# Side-chain replacements in a nanobody designed against a Campylobacter HP0268 family nuclease

The target was an HP0268 family nuclease from Campylobacter, and the sequence used may represent one domain of the protein. The site comprised one face of a helix and the β-strands beside it, which together presented polar, charged and hydrophobic side chains.

Target sequence: MKFKLAKQTLNSKPKEVTIEEVIKILEEKKVIFLDHSNSSEDITKLVEKLNNFKVYVNTVKYGLVEDEFIYEVHIL

Starting nanobody (VHH) sequence: QVKLQQSGGGLVQPGGSLRLSCAASESIFGFNIMGWYRQAPGNQRELVATIDSGGGTWYADSVKGRFTISRDNAKNTVYLQMNNLEPGDTAVYYCNLLVFSRGRPVEKYWGQGTQVTVSS

In silico complex, binder last:
Amino acid sequence: MKFKLAKQTLNSKPKEVTIEEVIKILEEKKVIFLDHSNSSEDITKLVEKLNNFKVYVNTVKYGLVEDEFIYEVHIL
Amino acid sequence: QVKLQQSGGGLVQPGGSLRLSCAASESIFGFNIMGWYRQAPGNQRELVATIDSGGGTWYADSVKGRFTISRDNAKNTVYLQMNNLEPGDTAVYYCNLLVFSRGRPVEKYWGQGTQVTVSS
């Protein structure tokens, strides 16, 4: 199962990482930013895997178009 | 507290159809994901289909082309239309709601479950 990280620049492709890498980043940094193109299944399964944490998910808009957002995921 | 009330389900012969419903007790604002899981005896629960508040859908490969998830936001209800049912679809089906609110942890809600049995 792969996740797409938020883009570094407008012209880059989202970097793909495994769910294990996402969890490792969250455990270490407490926050990760994911691209809008991650599906509802991706987000659902991530939340399911993080069942031992308090999980926060926000959509952070950076424009007016519907797909101009990223997911901010953090844990406590 | 949101409550999810499931309806539908039952016994059907192979090749038959059923429609499951799951109604939320109140309106859900903001980004949210509704979905269906199923669990057969002796198996782990599996995600079957999801639909987000923007209408994006996902289906497990085992049901793709046979099942359709939809939602009616005015009724706060998600549906699972199940066509061409097979004995392997026999399970308890659970609806699920994830609500994402700024500054609050993800809220998780589960329906009570409904039995679907596909048998001759």

Residues were numbered sequentially along each chain, without an antibody numbering scheme. In the starting complex, the target helix was met by binder I33 in CDR1, T50 and W58 in CDR2, L98 and F100 in CDR3, and the framework residues Y37 and L47. Binder F31, F100, P105 and V106 lay against the strands, with V106 forming a backbone-to-backbone hydrogen bond to target V55.

All structures and binding changes described here were computational predictions rather than experimental observations. Each mutant was made from, and compared with, the best design available at that point, termed the parent sequence.

## L98V

Binder L98, in CDR3, rested against T44 of the target helix and was shortened to valine. Our calculations indicated that L98V strongly disfavored complex formation. The mutant could not be placed on the target with confidence. Valine is shorter and branches closer to the backbone, so it may have failed to fill the space beside the helix. The replacement was discarded.

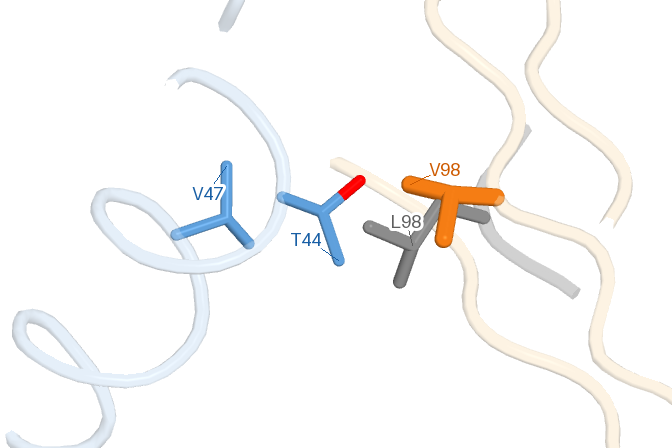
L98V beside target T44 and V47, with the old side chain in gray, the new one in orange and target residues in blue. These views use one predicted model apiece and draw its polar contacts as dashes; a bond that most other predictions lack is treated as absent in the text.

## F100L

Binder F100, in CDR3, bridged target I43 on the helix and V57 on a strand. Under F100L, the predicted affinity was essentially unchanged. Leucine kept the V57 contact but not that with I43, suggesting that it supplied enough hydrophobic bulk to stand in for the ring. The parent sequence was retained.

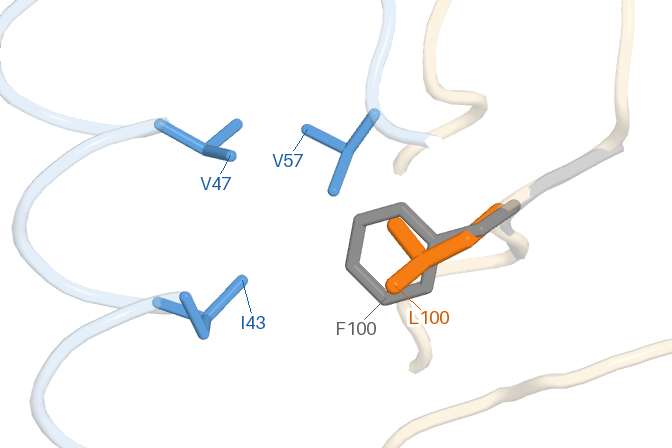
F100L with target I43, V47 and V57.

## N32S

Binder N32, in CDR1, had no persistent contact with the target. Taken on its own, N32S appeared to favor binding in the model. Serine made no lasting contact either. Elsewhere, binder V106 gained target Y56, while binder F31 lost target Y71 and binder L47 lost target T44. These shifts did not explain the gain, although the smaller residue may have subtly adjusted CDR1. This mutant became the parent sequence.

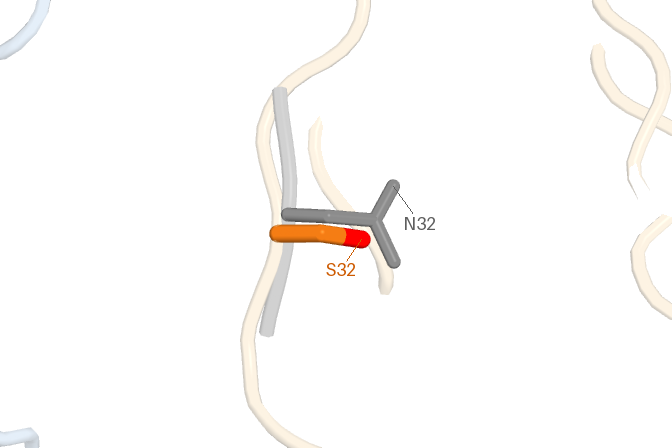
N32S, with no target residue near enough to be drawn.

## W58Y

Binder W58, in CDR2, lay against target E41. The binder bearing W58Y was predicted to fall far short of the parent sequence. Tyrosine still touched E41 and added a hydrogen bond to it, and binder F31 regained target Y71. A hydrogen bond that competes with water may have been poor compensation for the broad indole surface. Tryptophan was kept.

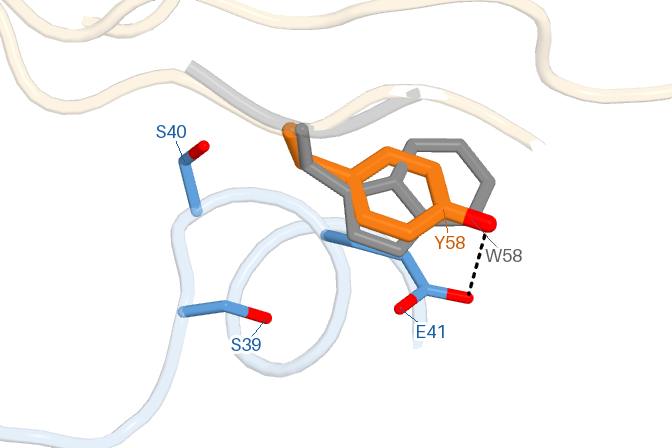
W58Y with target S39, S40 and E41.

## T50H

Binder T50, in CDR2, was hydrogen-bonded to target S40. Our calculations indicated that T50H greatly disfavored complex formation. No reliable bound arrangement emerged. Histidine can also form hydrogen bonds, but its ring was probably too large for a position so close to the helix. The replacement was not adopted.

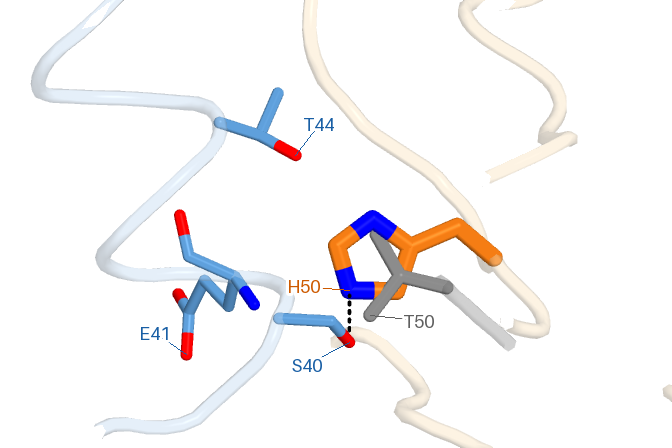
T50H with target S40, E41 and T44.

## F31P

Binder F31, in CDR1, touched target T59 in the parent sequence. Under F31P, the computed affinity moved downward. Proline preserved the T59 contact, so the cost may have come from its smaller hydrophobic surface or its restriction of the loop backbone. Phenylalanine was retained.

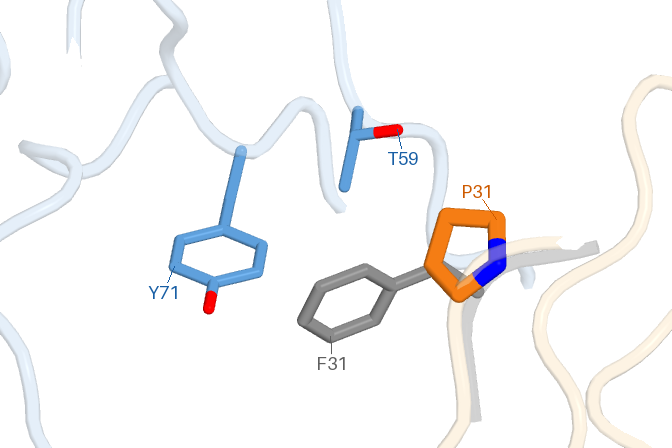
F31P with target T59 and Y71.

## R102V

Binder R102, in CDR3, leaned against target N58. Taken on its own, R102V appeared to be binding-neutral in the calculations. Valine only grazed N58, implying that neither the arginine contact nor its positive charge contributed much. The parent sequence was left unchanged.

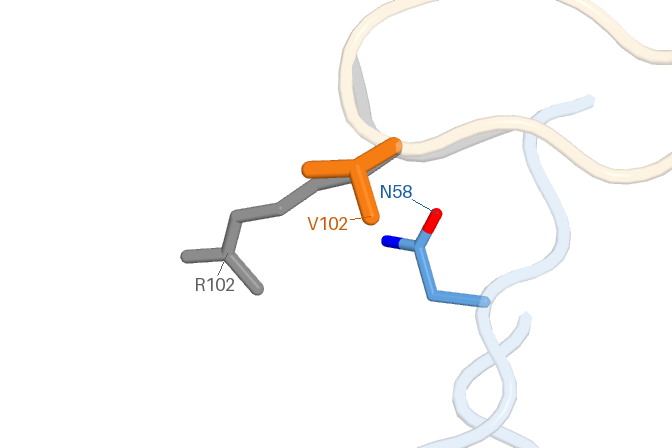
R102V beside target N58.

## L98G

Binder L98, in contact with target T44, was replaced by glycine. The binder bearing L98G was predicted to underperform the parent sequence by a wide margin. As with valine, its position on the target was uncertain. Removing the side chain presumably left a gap against the helix and may also have loosened the base of CDR3. Leucine was kept.

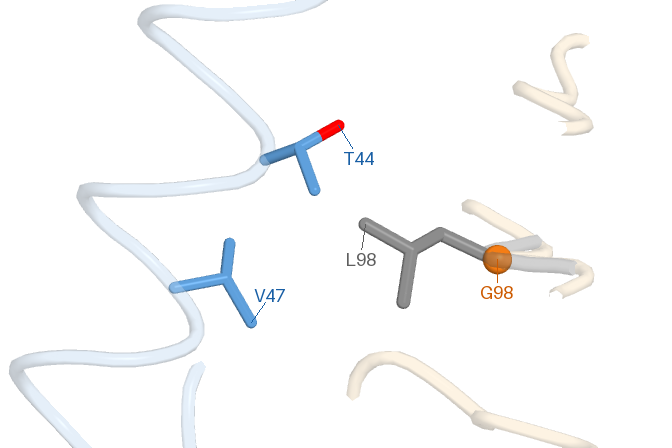
L98G with target T44 and V47.

## S101G

Binder S101, in CDR3, made only marginal contact with target V57. Our calculations indicated that S101G disfavored complex formation. Glycine brushed target V57 and N58, so little direct contact was lost. Its greater backbone freedom may instead have made the loop more costly to order on binding. The mutant was set aside.

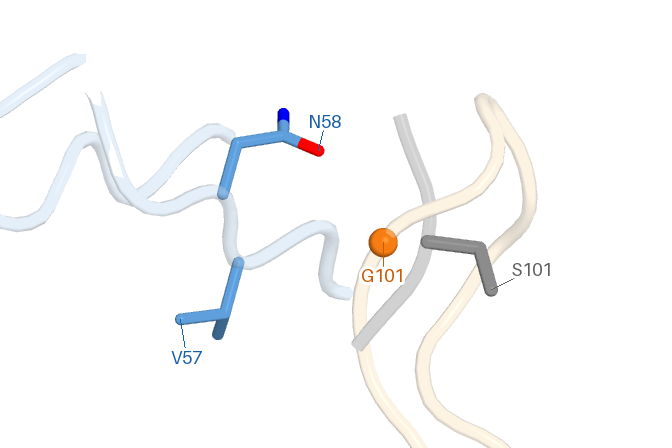
S101G with target V57 and N58.

## F100I

Binder F100, which spanned target I43 and V57, was changed to isoleucine. Under F100I, the predicted affinity dropped sharply. The model gave no dependable placement of the binder. Because the isomeric leucine had been tolerated, shape was a likelier cause than hydrophobicity, with branching at the β-carbon perhaps fitting poorly here. The replacement was discarded.

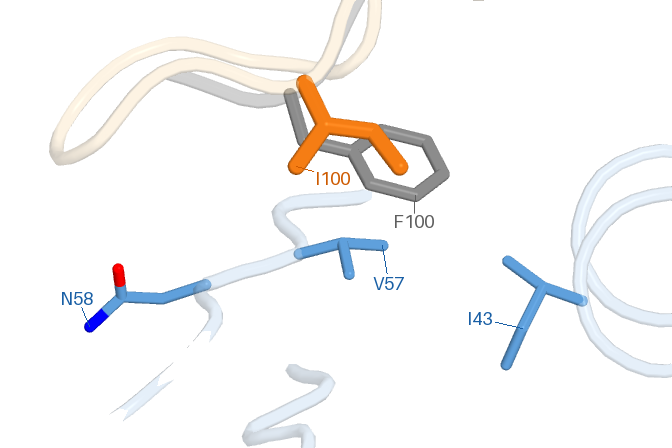
F100I with target I43, V57 and N58.

## S101P

Binder S101, which only skimmed target V57, was replaced by proline. Taken on its own, S101P appeared to favor binding in the calculations. Proline had no sustained target contact. However, binder F31, L47 and F100 gained target Y71, T44 and V47, respectively, while binder V106 lost target Y56 and V57. Together with the glycine result, this suggested that a stiffer CDR3 held its neighbors in a more favorable arrangement. S101P joined N32S in the parent sequence.

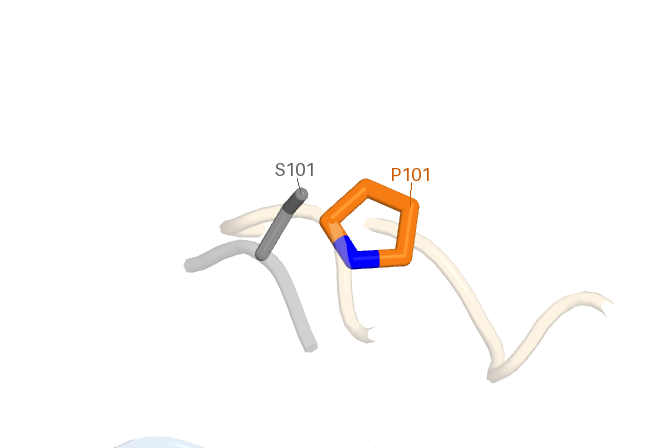
S101P, with no target residue within drawing range.

## F31I

Binder F31 now touched both T59 and Y71 of the target. The binder bearing F31I was predicted to perform far worse than the parent sequence. Isoleucine reached T59 but not Y71. Binder F100 and V106 both lost target V47, although V106 regained target V57. As with proline, a smaller aliphatic side chain seemed unable to replace the flat aromatic ring. The mutant was not carried forward.

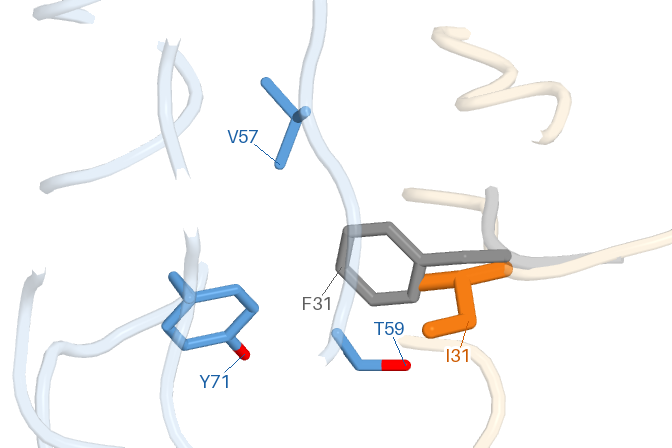
F31I with target V57, T59 and Y71.

## V99I

Binder V99 lay between L98 and F100 in CDR3 and had no regular target contact. Our calculations indicated that V99I favored complex formation. Isoleucine likewise stayed clear of the target, but binder F31 gained target V57, and binder T50 settled against target S40 and hydrogen-bonded to the backbone of target E41. The added methylene may have improved packing within the binder and so repositioned these residues. V99I was added to the parent sequence.

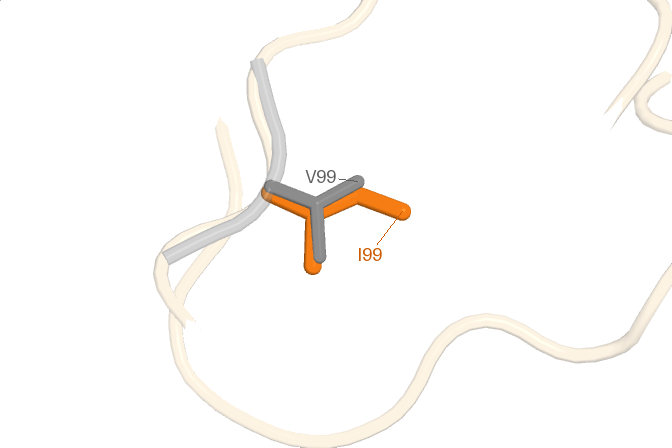
V99I, with no target residue close enough to be shown.

## G54L

Binder G54, in CDR2, had no consistent contact with the target. Under G54L, the modelled affinity declined. Leucine reached target F69, but binder F31 lost target V57 and binder T50 lost its hydrogen bond to the target E41 backbone. The new peripheral contact may have displaced the binder, or the loop may have needed a conformation best suited to glycine. Glycine was retained.

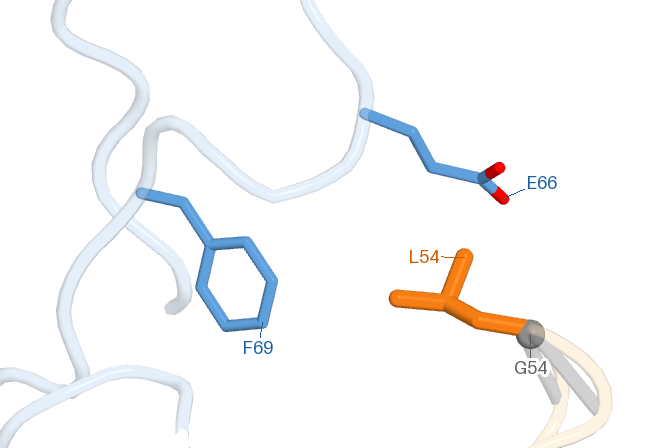
G54L with target E66 and F69.

## L98G in the N32S/V99I/S101P background

In this parent sequence, binder L98 touched target V47 as well as T44. Taken on its own, L98G appeared to strongly disfavor binding in the model. Once again, no well-defined complex was obtained, suggesting that the accumulated replacements had not relieved the dependence on leucine. The mutant was discarded.

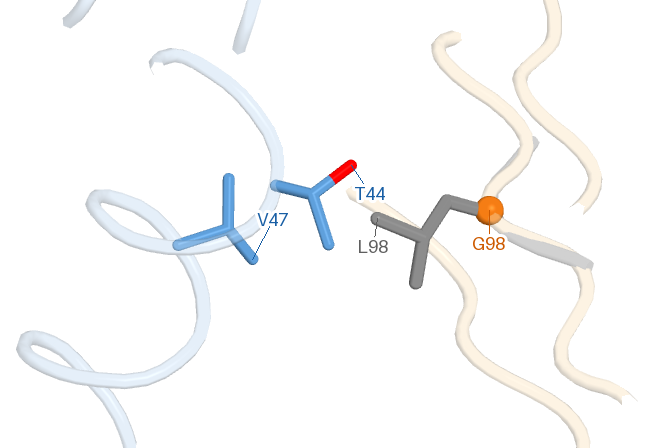
L98G in the N32S/V99I/S101P background, with target T44 and V47.

## P105I

Binder P105, in CDR3, sat against target K54 and Y56. The binder bearing P105I was predicted to underperform the parent sequence. Isoleucine kept K54 but exchanged Y56 for target L76, and the backbone of binder G103 gained a hydrogen bond to target N58. Meanwhile, binder F31 lost target V57 and binder V106 lost target V47. Proline probably both stacked well against the tyrosine and braced the loop, and it was kept.

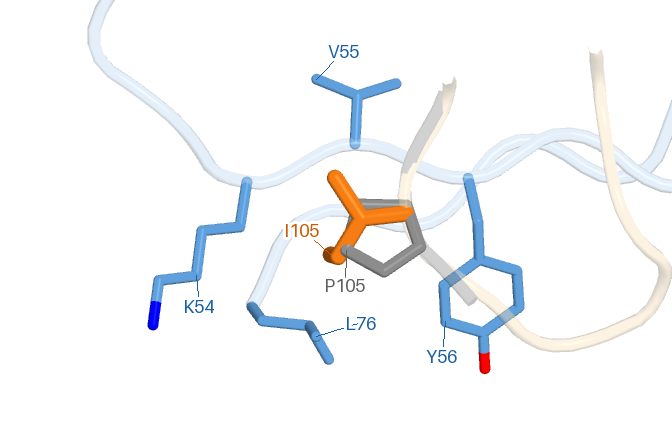
P105I with target K54, V55, Y56 and L76.

## F100M

Binder F100 by now contacted target I43, V47 and V57. Our calculations indicated that F100M strongly disfavored complex formation. Methionine retained only V57, which binder V106 also regained. Binder F31 lost target V57, binder L47 lost target T44, and the bond from binder T50 to the target E41 backbone disappeared. A slender, flexible side chain probably filled this hydrophobic patch less well than the ring. The replacement was not adopted.

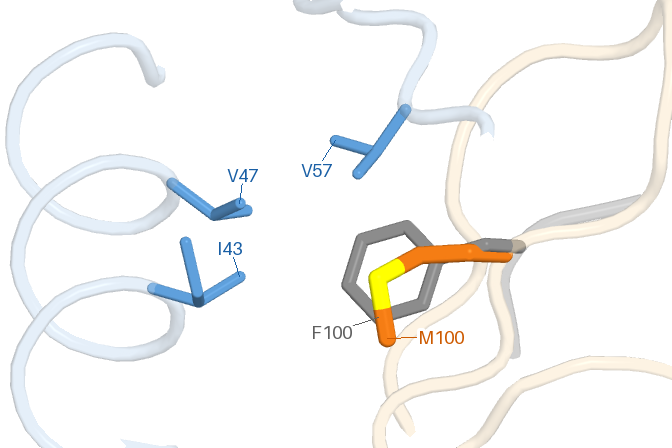
F100M with target I43, V47 and V57.

## Final design and the preferences of the site

The best design overall was N32S/V99I/S101P. It was predicted to bind far better than the starting nanobody, with a confidently modelled interface.

Final sequence: QVKLQQSGGGLVQPGGSLRLSCAASESIFGFSIMGWYRQAPGNQRELVATIDSGGGTWYADSVKGRFTISRDNAKNTVYLQMNNLEPGDTAVYYCNLLIFPRGRPVEKYWGQGTQVTVSS

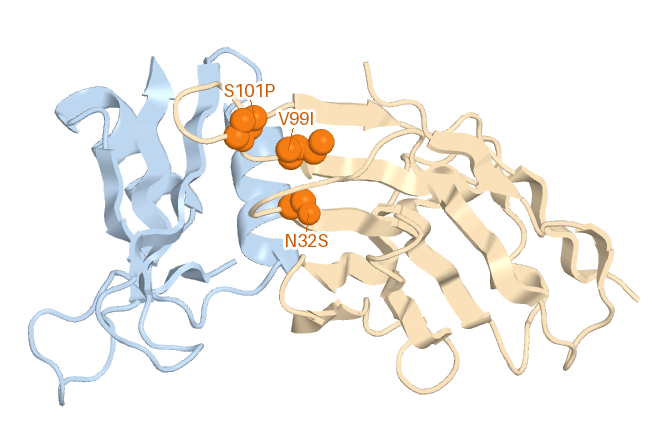
The final complex, with the target in pale blue, the binder in pale orange and the side chains that differ from the start as orange spheres.

Along the target helix, the predictions favored leucine at binder position 98 against T44 and V47, a compact threonine at 50 hydrogen-bonded to S40 and the E41 backbone, and tryptophan at 58 over E41. Binder I33, Y37 and L47 also contacted this helix but were not varied.

Toward the strands, the predictions favored phenylalanine at binder position 31, across target V57, T59 and Y71, and proline at 105, against target K54 and Y56, beside the backbone hydrogen bond from binder V106 to target V55. The patch formed by target I43, V47 and V57 suited phenylalanine at binder position 100. Leucine was comparable there in the starting background, whereas isoleucine and methionine fared poorly. Binder position 102 tolerated valine.

The predicted gains all came from binder residues without lasting target contacts, namely S32, I99 and P101, which probably acted by shaping the loops. The calculations argued against shrinking binder residues 31, 58 or 98, adding bulk at 50 or 54, placing glycine at 101, and trading an established contact for a new hydrogen bond or a peripheral hydrophobic one.